# Exploring a minibinder against a GP-PDE domain-containing protein

The starting design is a 70-residue minibinder with three helices, the first of which lies across strands and loops of its target, a GP-PDE domain-containing protein. All structures and binding effects described here are computed, not measured.

Target sequence: MRVTVDVKGEATHEIDTDELPGDSTSAAGQSASSDGTSNPESTYADLLTAVDLSPHEVSVLVDGRPVPEDQPVDADHVTVLRLIKGG

Starting binder: SMYEMLQRLKREARAWIKRFYILVINDPEYYRNEIIEAYNEIRRLVDLIGEEKWYRKFRRVKKIYDKIIN

In silico complex, binder last:
Amino acid sequence: MRVTVDVKGEATHEIDTDELPGDSTSAAGQSASSDGTSNPESTYADLLTAVDLSPHEVSVLVDGRPVPEDQPVDADHVTVLRLIKGG
Amino acid sequence: SMYEMLQRLKREARAWIKRFYILVINDPEYYRNEIIEAYNEIRRLVDLIGEEKWYRKFRRVKKIYDKIIN
Repeated sequence: MRVTVDVKGEATHEIDTDELPGDSTSAAGQSASSDGTSNPESTYADLLTAVDLSPHEVSVLVDGRPVPEDQPVDADHVTVLRLIKGG
Repeated sequence: SMYEMLQRLKREARAWIKRFYILVINDPEYYRNEIIEAYNEIRRLVDLIGEEKWYRKFRRVKKIYDKIIN
């Protein structure tokens, strides 16, 4: 699934969630359920890692609402507001 | 189930609290409307959760909110 990640005031990224490495978890999934829909294992935290951002320092918005970073990706456009560290 | 709904409310409240703090730290004047929205959502969610620990979290949010709005 392709997701547009708009880091507000910085850059826009296009991420394919099928290409996210996940965690190379051994995936206890020897016998995969083969229902064939998009894999829900990719989370918003995984998206953030792909663009080199820490979940602790960003707010991810979908349709005007912040989403928990451990939630599976279920949207094709997200906005990221990054904490700006000033002295 | 009621337990699952309660956990969902807590996850939502946590996400809104994080957003509130980021908005305030980044630029409280520029994000004034978004801060008001986040405050109201946090208040609503904490009331639905109904637990003392969460009322304490809201009290800290309210203290900051009152300084920004006054």

Along helix 1, the binder's Arg11, Ala15 and Trp16 meet the target loop carrying Pro66 and Pro68. The binder's Lys18 and Asn26 hydrogen-bond to the target's backbone, while its Arg19, Ile22, Leu23 and Ile25 cover a largely nonpolar surface that includes target Leu61, Leu81 and Leu83. Tyr31 joins in from binder helix 2.

Each variant mutates the best binder so far, called the baseline.

## Tryptophan 16 to isoleucine, tyrosine 31 to phenylalanine

What happens when helix 1 loses an aromatic side chain and helix 2 loses a hydroxyl?

Result: Computed binding goes down sharply. In the baseline, Trp16 rests on target Pro66 and Tyr31 on target Leu81, but the variant cannot be placed reliably. Either mutation could be responsible.

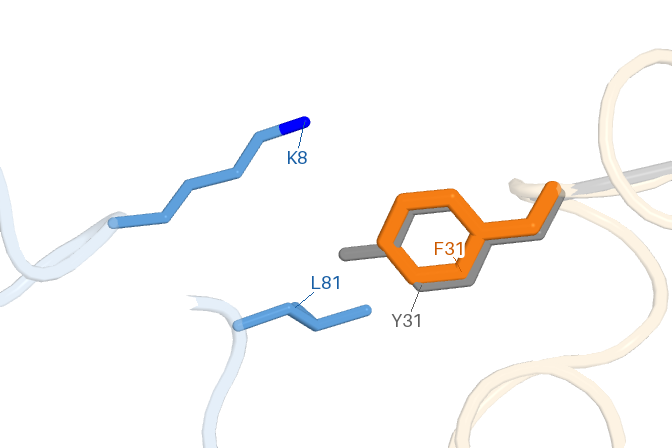
Tyrosine 31 to phenylalanine, overlaid on the baseline pose near target Lys8 and Leu81, with the old side chain gray, the new one orange and target residues blue. Each close-up shows one of several predicted models, with close polar atoms joined by dashes; the text counts only contacts that most of the models share.

## Isoleucine 22 to glutamine

Does a polar amide suit this position on helix 1?

Result: The mutation is predicted to be strongly deleterious. Ile22 nestles among target Val58, Ser59, Leu81 and Leu83, and with glutamine no convincing binding mode emerges. This mostly greasy patch probably offers an amide little in return for shedding its water.

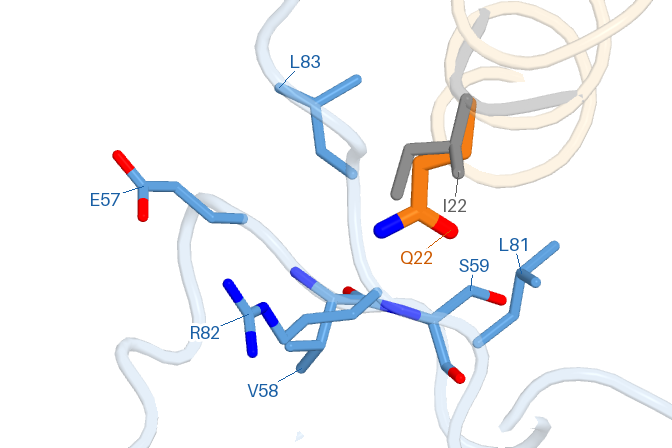
Isoleucine 22 to glutamine, overlaid on the baseline pose among target Val58, Ser59, Leu81 and Leu83.

## Tyrosine 31 to phenylalanine

What does removing the helix 2 hydroxyl do on its own?

Result: The modelled interaction gets much weaker, and the binder's placement becomes uncertain. Phenylalanine keeps the ring, so Tyr31's contact with target Leu81 does not explain the loss. This mutation alone could account for the earlier double mutant's outcome.

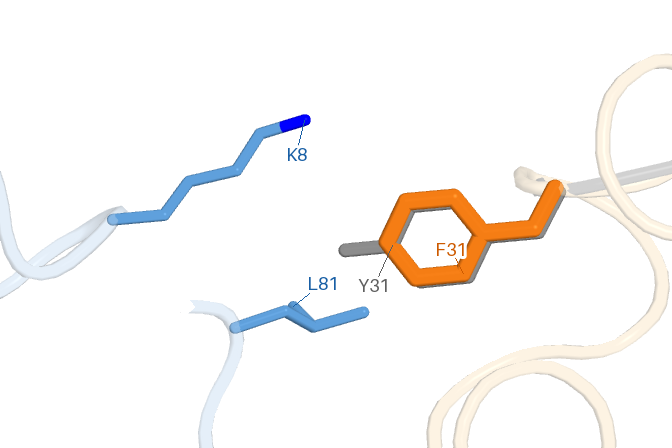
Tyrosine 31 to phenylalanine, superimposed on the baseline pose beside target Lys8 and Leu81.

## Asparagine 40 to phenylalanine, tryptophan 54 to phenylalanine

How does the binder respond to new phenylalanines in helices 2 and 3?

Result: The pair is predicted to be neutral. Neither position makes lasting contact with the target before or after, which probably explains the indifference. The baseline stays.

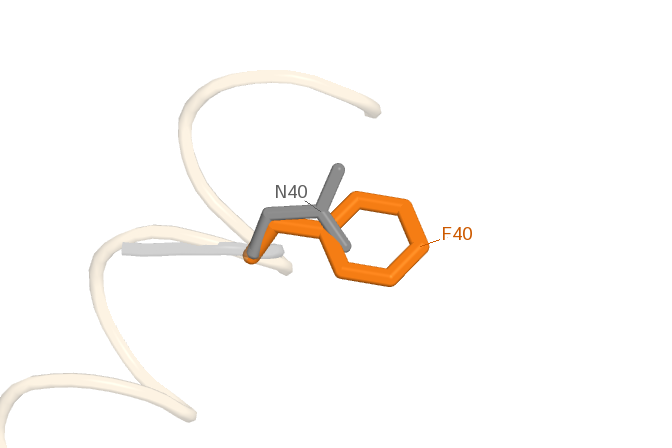
Asparagine 40 to phenylalanine, with no target residue near enough to draw.

## Lysine 18 to tyrosine, arginine 19 to isoleucine

What if two neighboring positive charges on helix 1 become uncharged side chains?

Result: The modelled interface deteriorates severely. Lys18 normally forms a salt bridge with target Glu69 and hydrogen-bonds to the backbone of target Pro55 and Val58, while Arg19 lies against target Leu61 and Pro66. The variant has no dependable pose. Losing the lysine's polar network is a plausible cause, though the two effects cannot be separated.

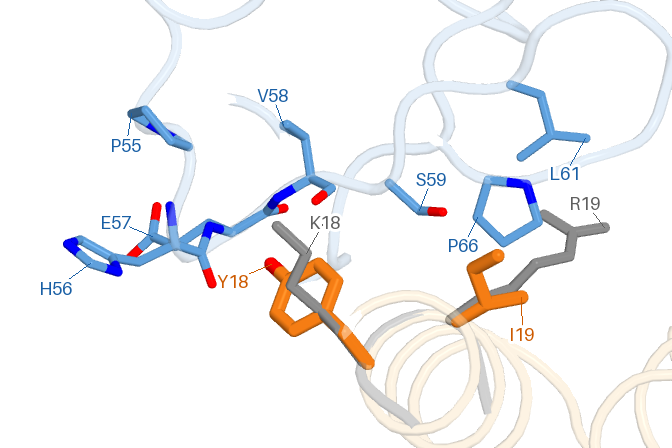
Lysine 18 to tyrosine and arginine 19 to isoleucine, overlaid on the baseline pose near target Pro55, Val58, Leu61 and Pro66.

## Glutamate 12 to histidine, glutamate 37 to alanine

Does it matter if helices 1 and 2 each shed a negative charge?

Result: Computed binding stays about level. Neither glutamate engages the target consistently in the baseline, nor does the new Ala37. His12 does reach target Pro68, but an added contact need not mean a better design, and neither mutation is kept.

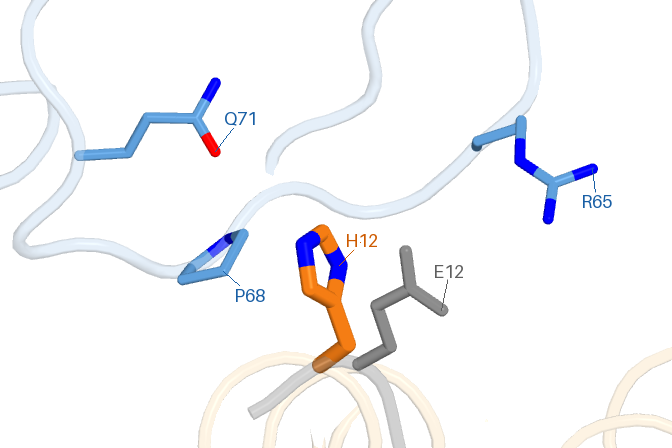
Glutamate 12 to histidine, with target Arg65, Pro68 and Gln71.

## Glutamate 12 to glutamine, isoleucine 68 to valine

How about an uncharged amide on helix 1, paired with a smaller side chain on helix 3?

Result: The modelled interface improves, and both mutations enter the baseline. Neither position touches the target steadily before or after, so direct contacts do not explain the gain, and neither mutation can take the credit alone.

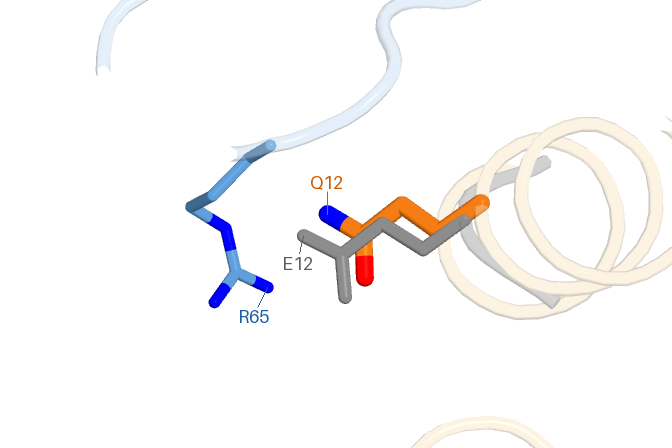
Glutamate 12 to glutamine, near target Arg65.

## Lysine 63 to arginine

Is one positive side chain different from another on helix 3?

Result: The modelled interaction is essentially unchanged. The swap preserves charge at a position where neither residue holds on to the target, so it probably alters little. Lysine stays.

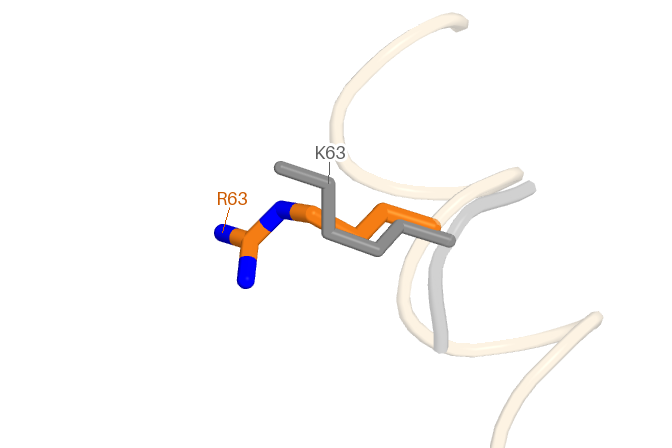
Lysine 63 to arginine, with no target residue close enough to show.

## Isoleucine 25 to leucine

What comes of moving a side-chain branch late in helix 1?

Result: The change is predicted to be neutral and is not carried forward. Both isomers lean on target Leu83, suggesting some freedom of shape here. Elsewhere, binder Glu41 gains a salt bridge with target Arg65, while binder Arg11 loses its bridge to target Asp70.

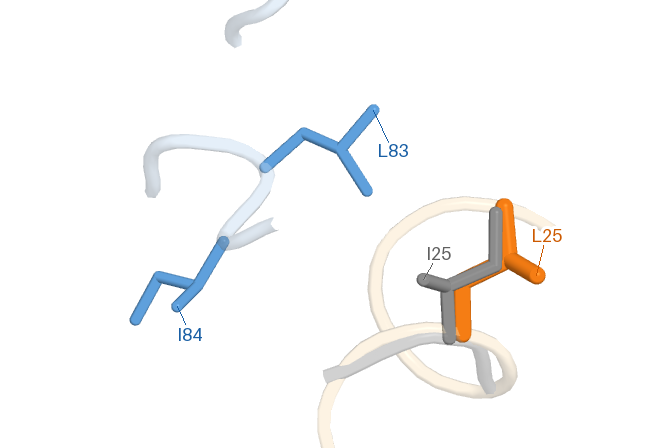
Isoleucine 25 to leucine, beside target Leu83 and Ile84.

## Arginine 11 to lysine, leucine 23 to phenylalanine

How does helix 1 fare with a shorter cation and a larger hydrophobe?

Result: Computed binding drops steeply. In the baseline, Arg11 touches target Pro68 and pairs with target Asp70, and Leu23 sits against target Leu81. The variant finds no well-defined position. Lysine's shorter reach or phenylalanine's bulk might be the cause, but neither is tested alone.

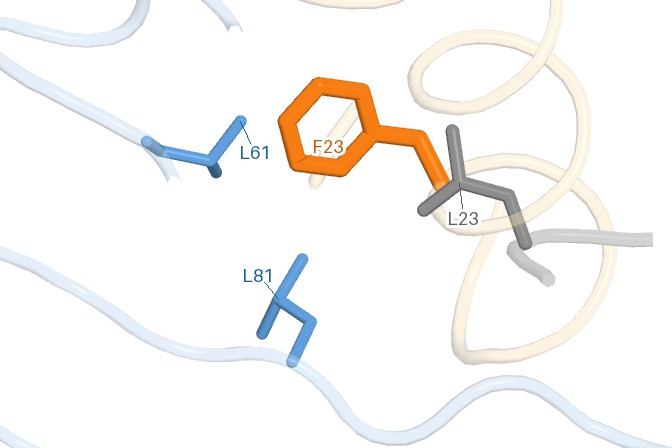
Leucine 23 to phenylalanine, with target Leu61 and Leu81.

## Asparagine 26 to isoleucine

Would a hydrocarbon serve in place of this helix 1 amide?

Result: The modelled interaction becomes far weaker. Asn26 hydrogen-bonds to the backbone of target Arg82 and Ile84 and also rests against the latter. Isoleucine instead contacts target Leu81 and Leu83. Its side chain cannot form hydrogen bonds, and the new nonpolar contacts apparently fail to compensate.

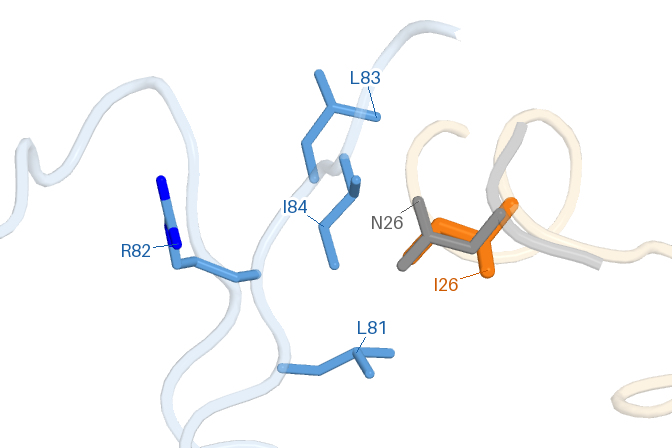
Asparagine 26 to isoleucine, alongside target Leu81, Arg82, Leu83 and Ile84.

## Isoleucine 22 to lysine

Does a long, flexible, charged side chain suit position 22?

Result: Lysine is predicted to be highly deleterious. Isoleucine's fit between target Val58, Leu81 and Leu83 gives way to an uncertain pose. As with glutamine, the likely problem is burying a polar group, this time one with a full charge.

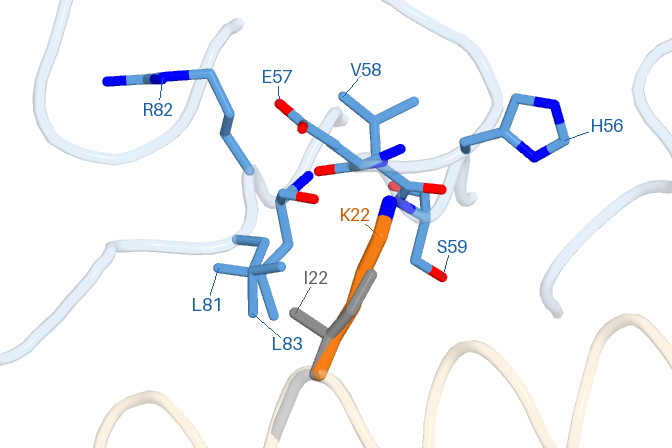
Isoleucine 22 to lysine, overlaid on the baseline pose near target Glu57, Val58, Leu81 and Leu83.

## Isoleucine 22 to phenylalanine

What if position 22 stays nonpolar but becomes aromatic?

Result: The modelled interface deteriorates badly, leaving no reliable placement. The target patch around Val58 and Leu81 seems to select for shape as well as greasiness, and a broad, flat ring may not fit where compact isoleucine does.

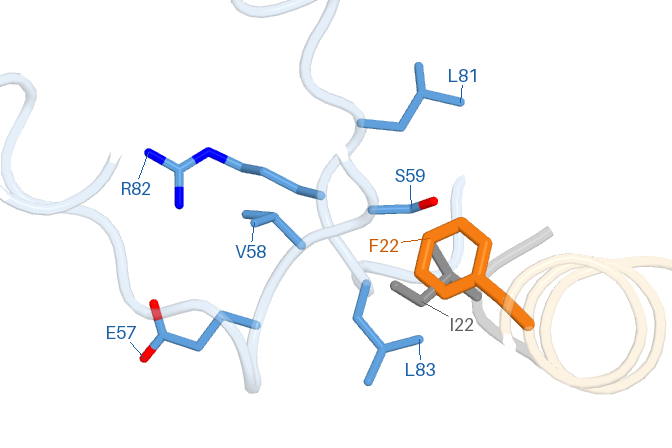
Isoleucine 22 to phenylalanine, among target Val58, Ser59, Leu81 and Leu83.

## Lysine 18 to isoleucine, isoleucine 22 to phenylalanine

Does that ring behave differently with a shorter, nonpolar neighbor one helical turn away?

Result: Computed binding again falls far below the baseline, with no trustworthy pose. Ile18 does not rescue the phenylalanine, and it lacks the amino group that links Lys18 to target Glu69 and the nearby backbone.

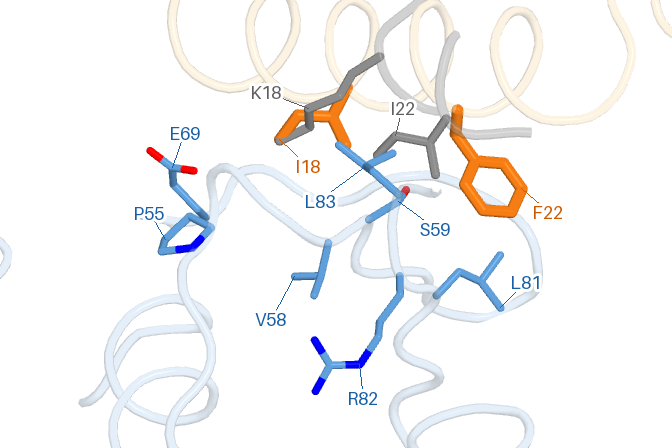
Lysine 18 to isoleucine and isoleucine 22 to phenylalanine, with target Pro55, Val58, Glu69, Leu81 and Leu83.

## Lysine 18 to tryptophan

How does a large ring with a hydrogen-bond donor do at position 18?

Result: The modelled interaction gets weaker. Trp18 keeps a hydrogen bond to the backbone of target Val58 and lies against target His56, but the bond to target Pro55 and the salt bridge with target Glu69 disappear. Binder Arg19 also loses touch with target Ser59. The ring seems only a partial substitute for lysine's charged tip.

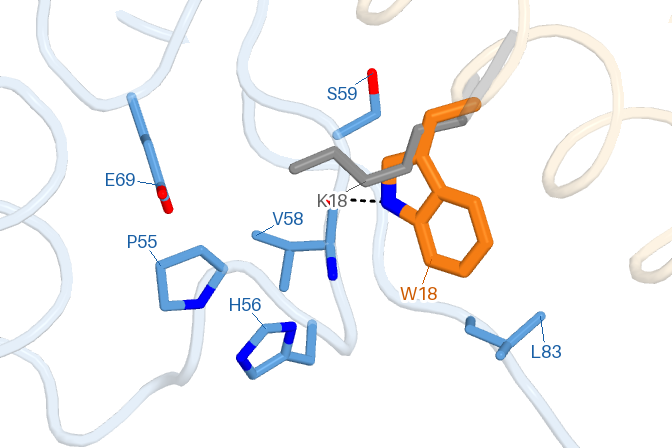
Lysine 18 to tryptophan, near target Pro55, His56, Val58 and Glu69.

## Alanine 15 to leucine

What does extra nonpolar bulk do in the middle of helix 1?

Result: It is predicted to be very deleterious. In the current baseline, Ala15 tucks against target Pro66 and Pro68, whereas the leucine variant has no clear docking position. Alanine's lone methyl group probably allows a close approach that leucine blocks.

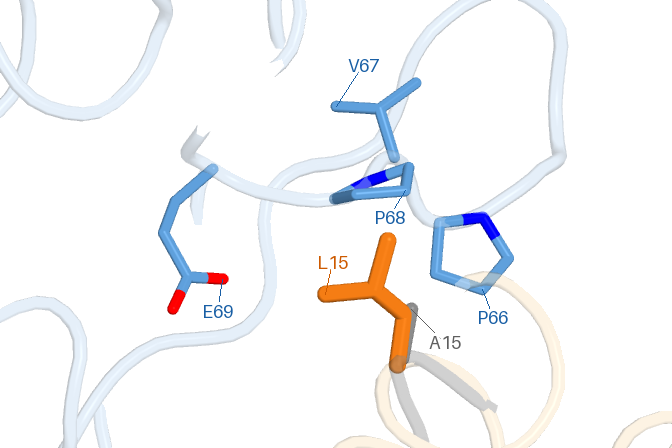
Alanine 15 to leucine, superimposed on the baseline pose by target Pro66, Val67 and Pro68.

## Alanine 15 to methionine

Is an unbranched, more flexible side chain a different story?

Result: Computed binding goes down heavily here too. Alanine's snug contact with the target's prolines is replaced by a poorly defined pose. Together with leucine, this suggests that size is the obstacle, regardless of flexibility.

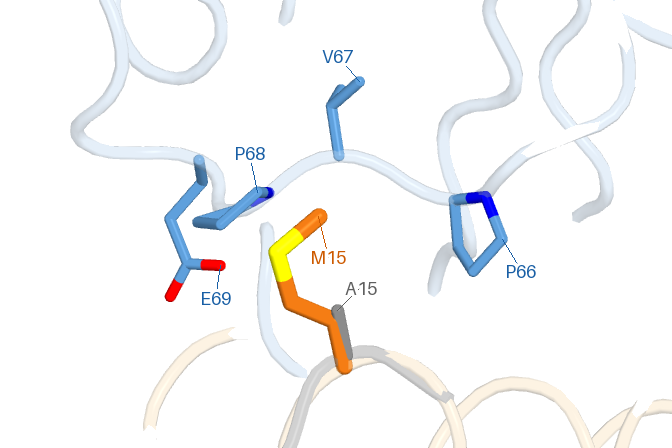
Alanine 15 to methionine, overlaid on the baseline pose by target Pro66, Val67 and Pro68.

## Tryptophan 16 to methionine

How does methionine fare at the next position along?

Result: The modelled interface gets much worse. Trp16 lies against target Arg65 and Pro66 in the baseline, and the variant cannot be positioned with confidence. Aromatic faces pair well with both proline and arginine, and a slender methionine probably cannot supply that surface.

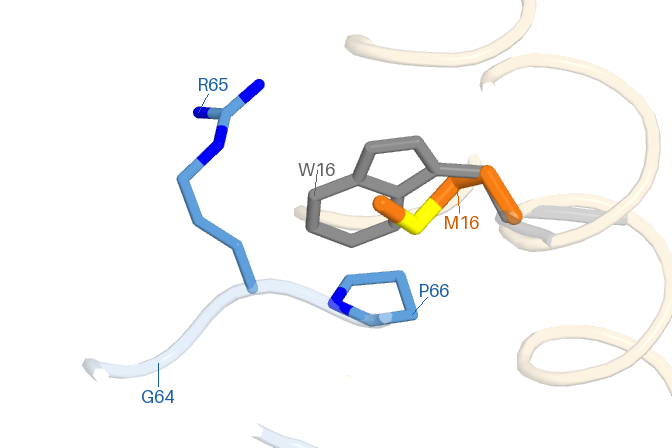
Tryptophan 16 to methionine, overlaid on the baseline pose beside target Gly64, Arg65 and Pro66.

## Arginine 19 to tyrosine

What follows from trading this helix 1 charge for an aromatic ring?

Result: Computed binding goes up, and the variant becomes the baseline. Tyr19 keeps arginine's contacts with target Ser59, Leu61 and Pro66 and adds target Leu81. Arginine had no salt bridge here, so a ring plausibly suits this mostly nonpolar surface better. Elsewhere, binder Glu41 gains a salt bridge with target Arg65, and binder Tyr31 loses contact with target Leu81.

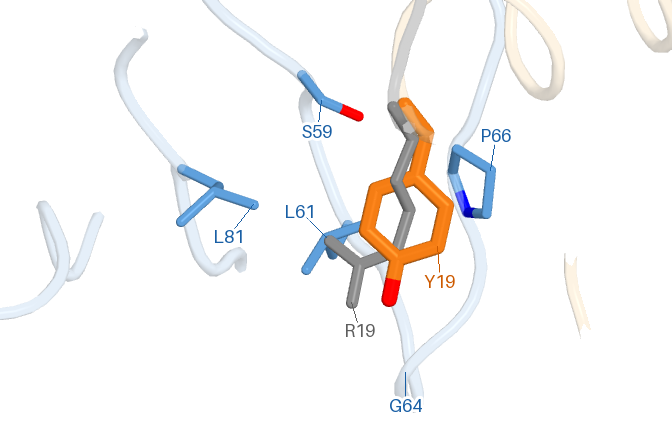
Arginine 19 to tyrosine, with target Ser59, Leu61, Pro66 and Leu81.

## What this target wants from a binder

The best design carries glutamate 12 to glutamine, arginine 19 to tyrosine and isoleucine 68 to valine. Its predicted binding is far better than the starting design's, and its interface is modelled with confidence.

Final binder: SMYEMLQRLKRQARAWIKYFYILVINDPEYYRNEIIEAYNEIRRLVDLIGEEKWYRKFRRVKKIYDKVIN

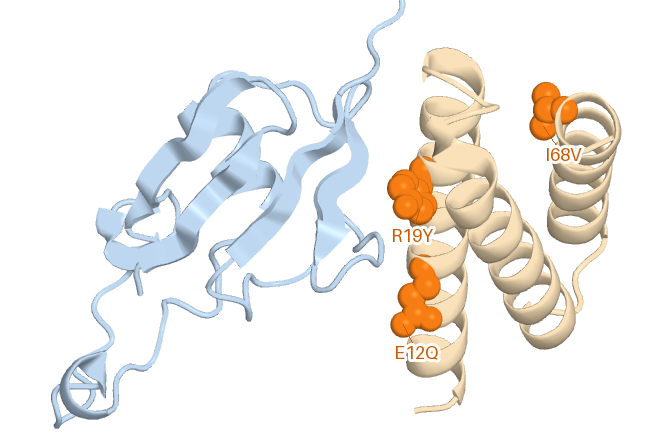
The whole final complex, with the target pale blue, the binder pale orange and the side chains that differ from the start as orange spheres.

The predictions favor an interface carried by binder helix 1. Against the target's Pro66 loop, they prefer a tiny alanine at position 15 and a broad tryptophan at 16. Over the target's strands, they favor tyrosine over arginine at 19 and compact, nonpolar isoleucine at 22. Position 25 accepts either isoleucine or leucine.

Polar side chains flank this core. The favored Lys18 and Asn26 both bond to the target's backbone, with the lysine also pairing with target Glu69. In the final model, binder Arg11 bridges to target Asp70, and binder Glu37 and Glu41 to target Arg65, though no variant isolates the value of these bridges.

On the binder, the predictions argue against enlarging Ala15, replacing Trp16 with methionine, putting polar or aromatic groups at 22, or trading the polar bonds at 18 and 26 for nonpolar contact. They also favor keeping Arg11 and Leu23, tested only together, and Tyr31, whose hydroxyl matters in the starting design for reasons the contacts do not reveal.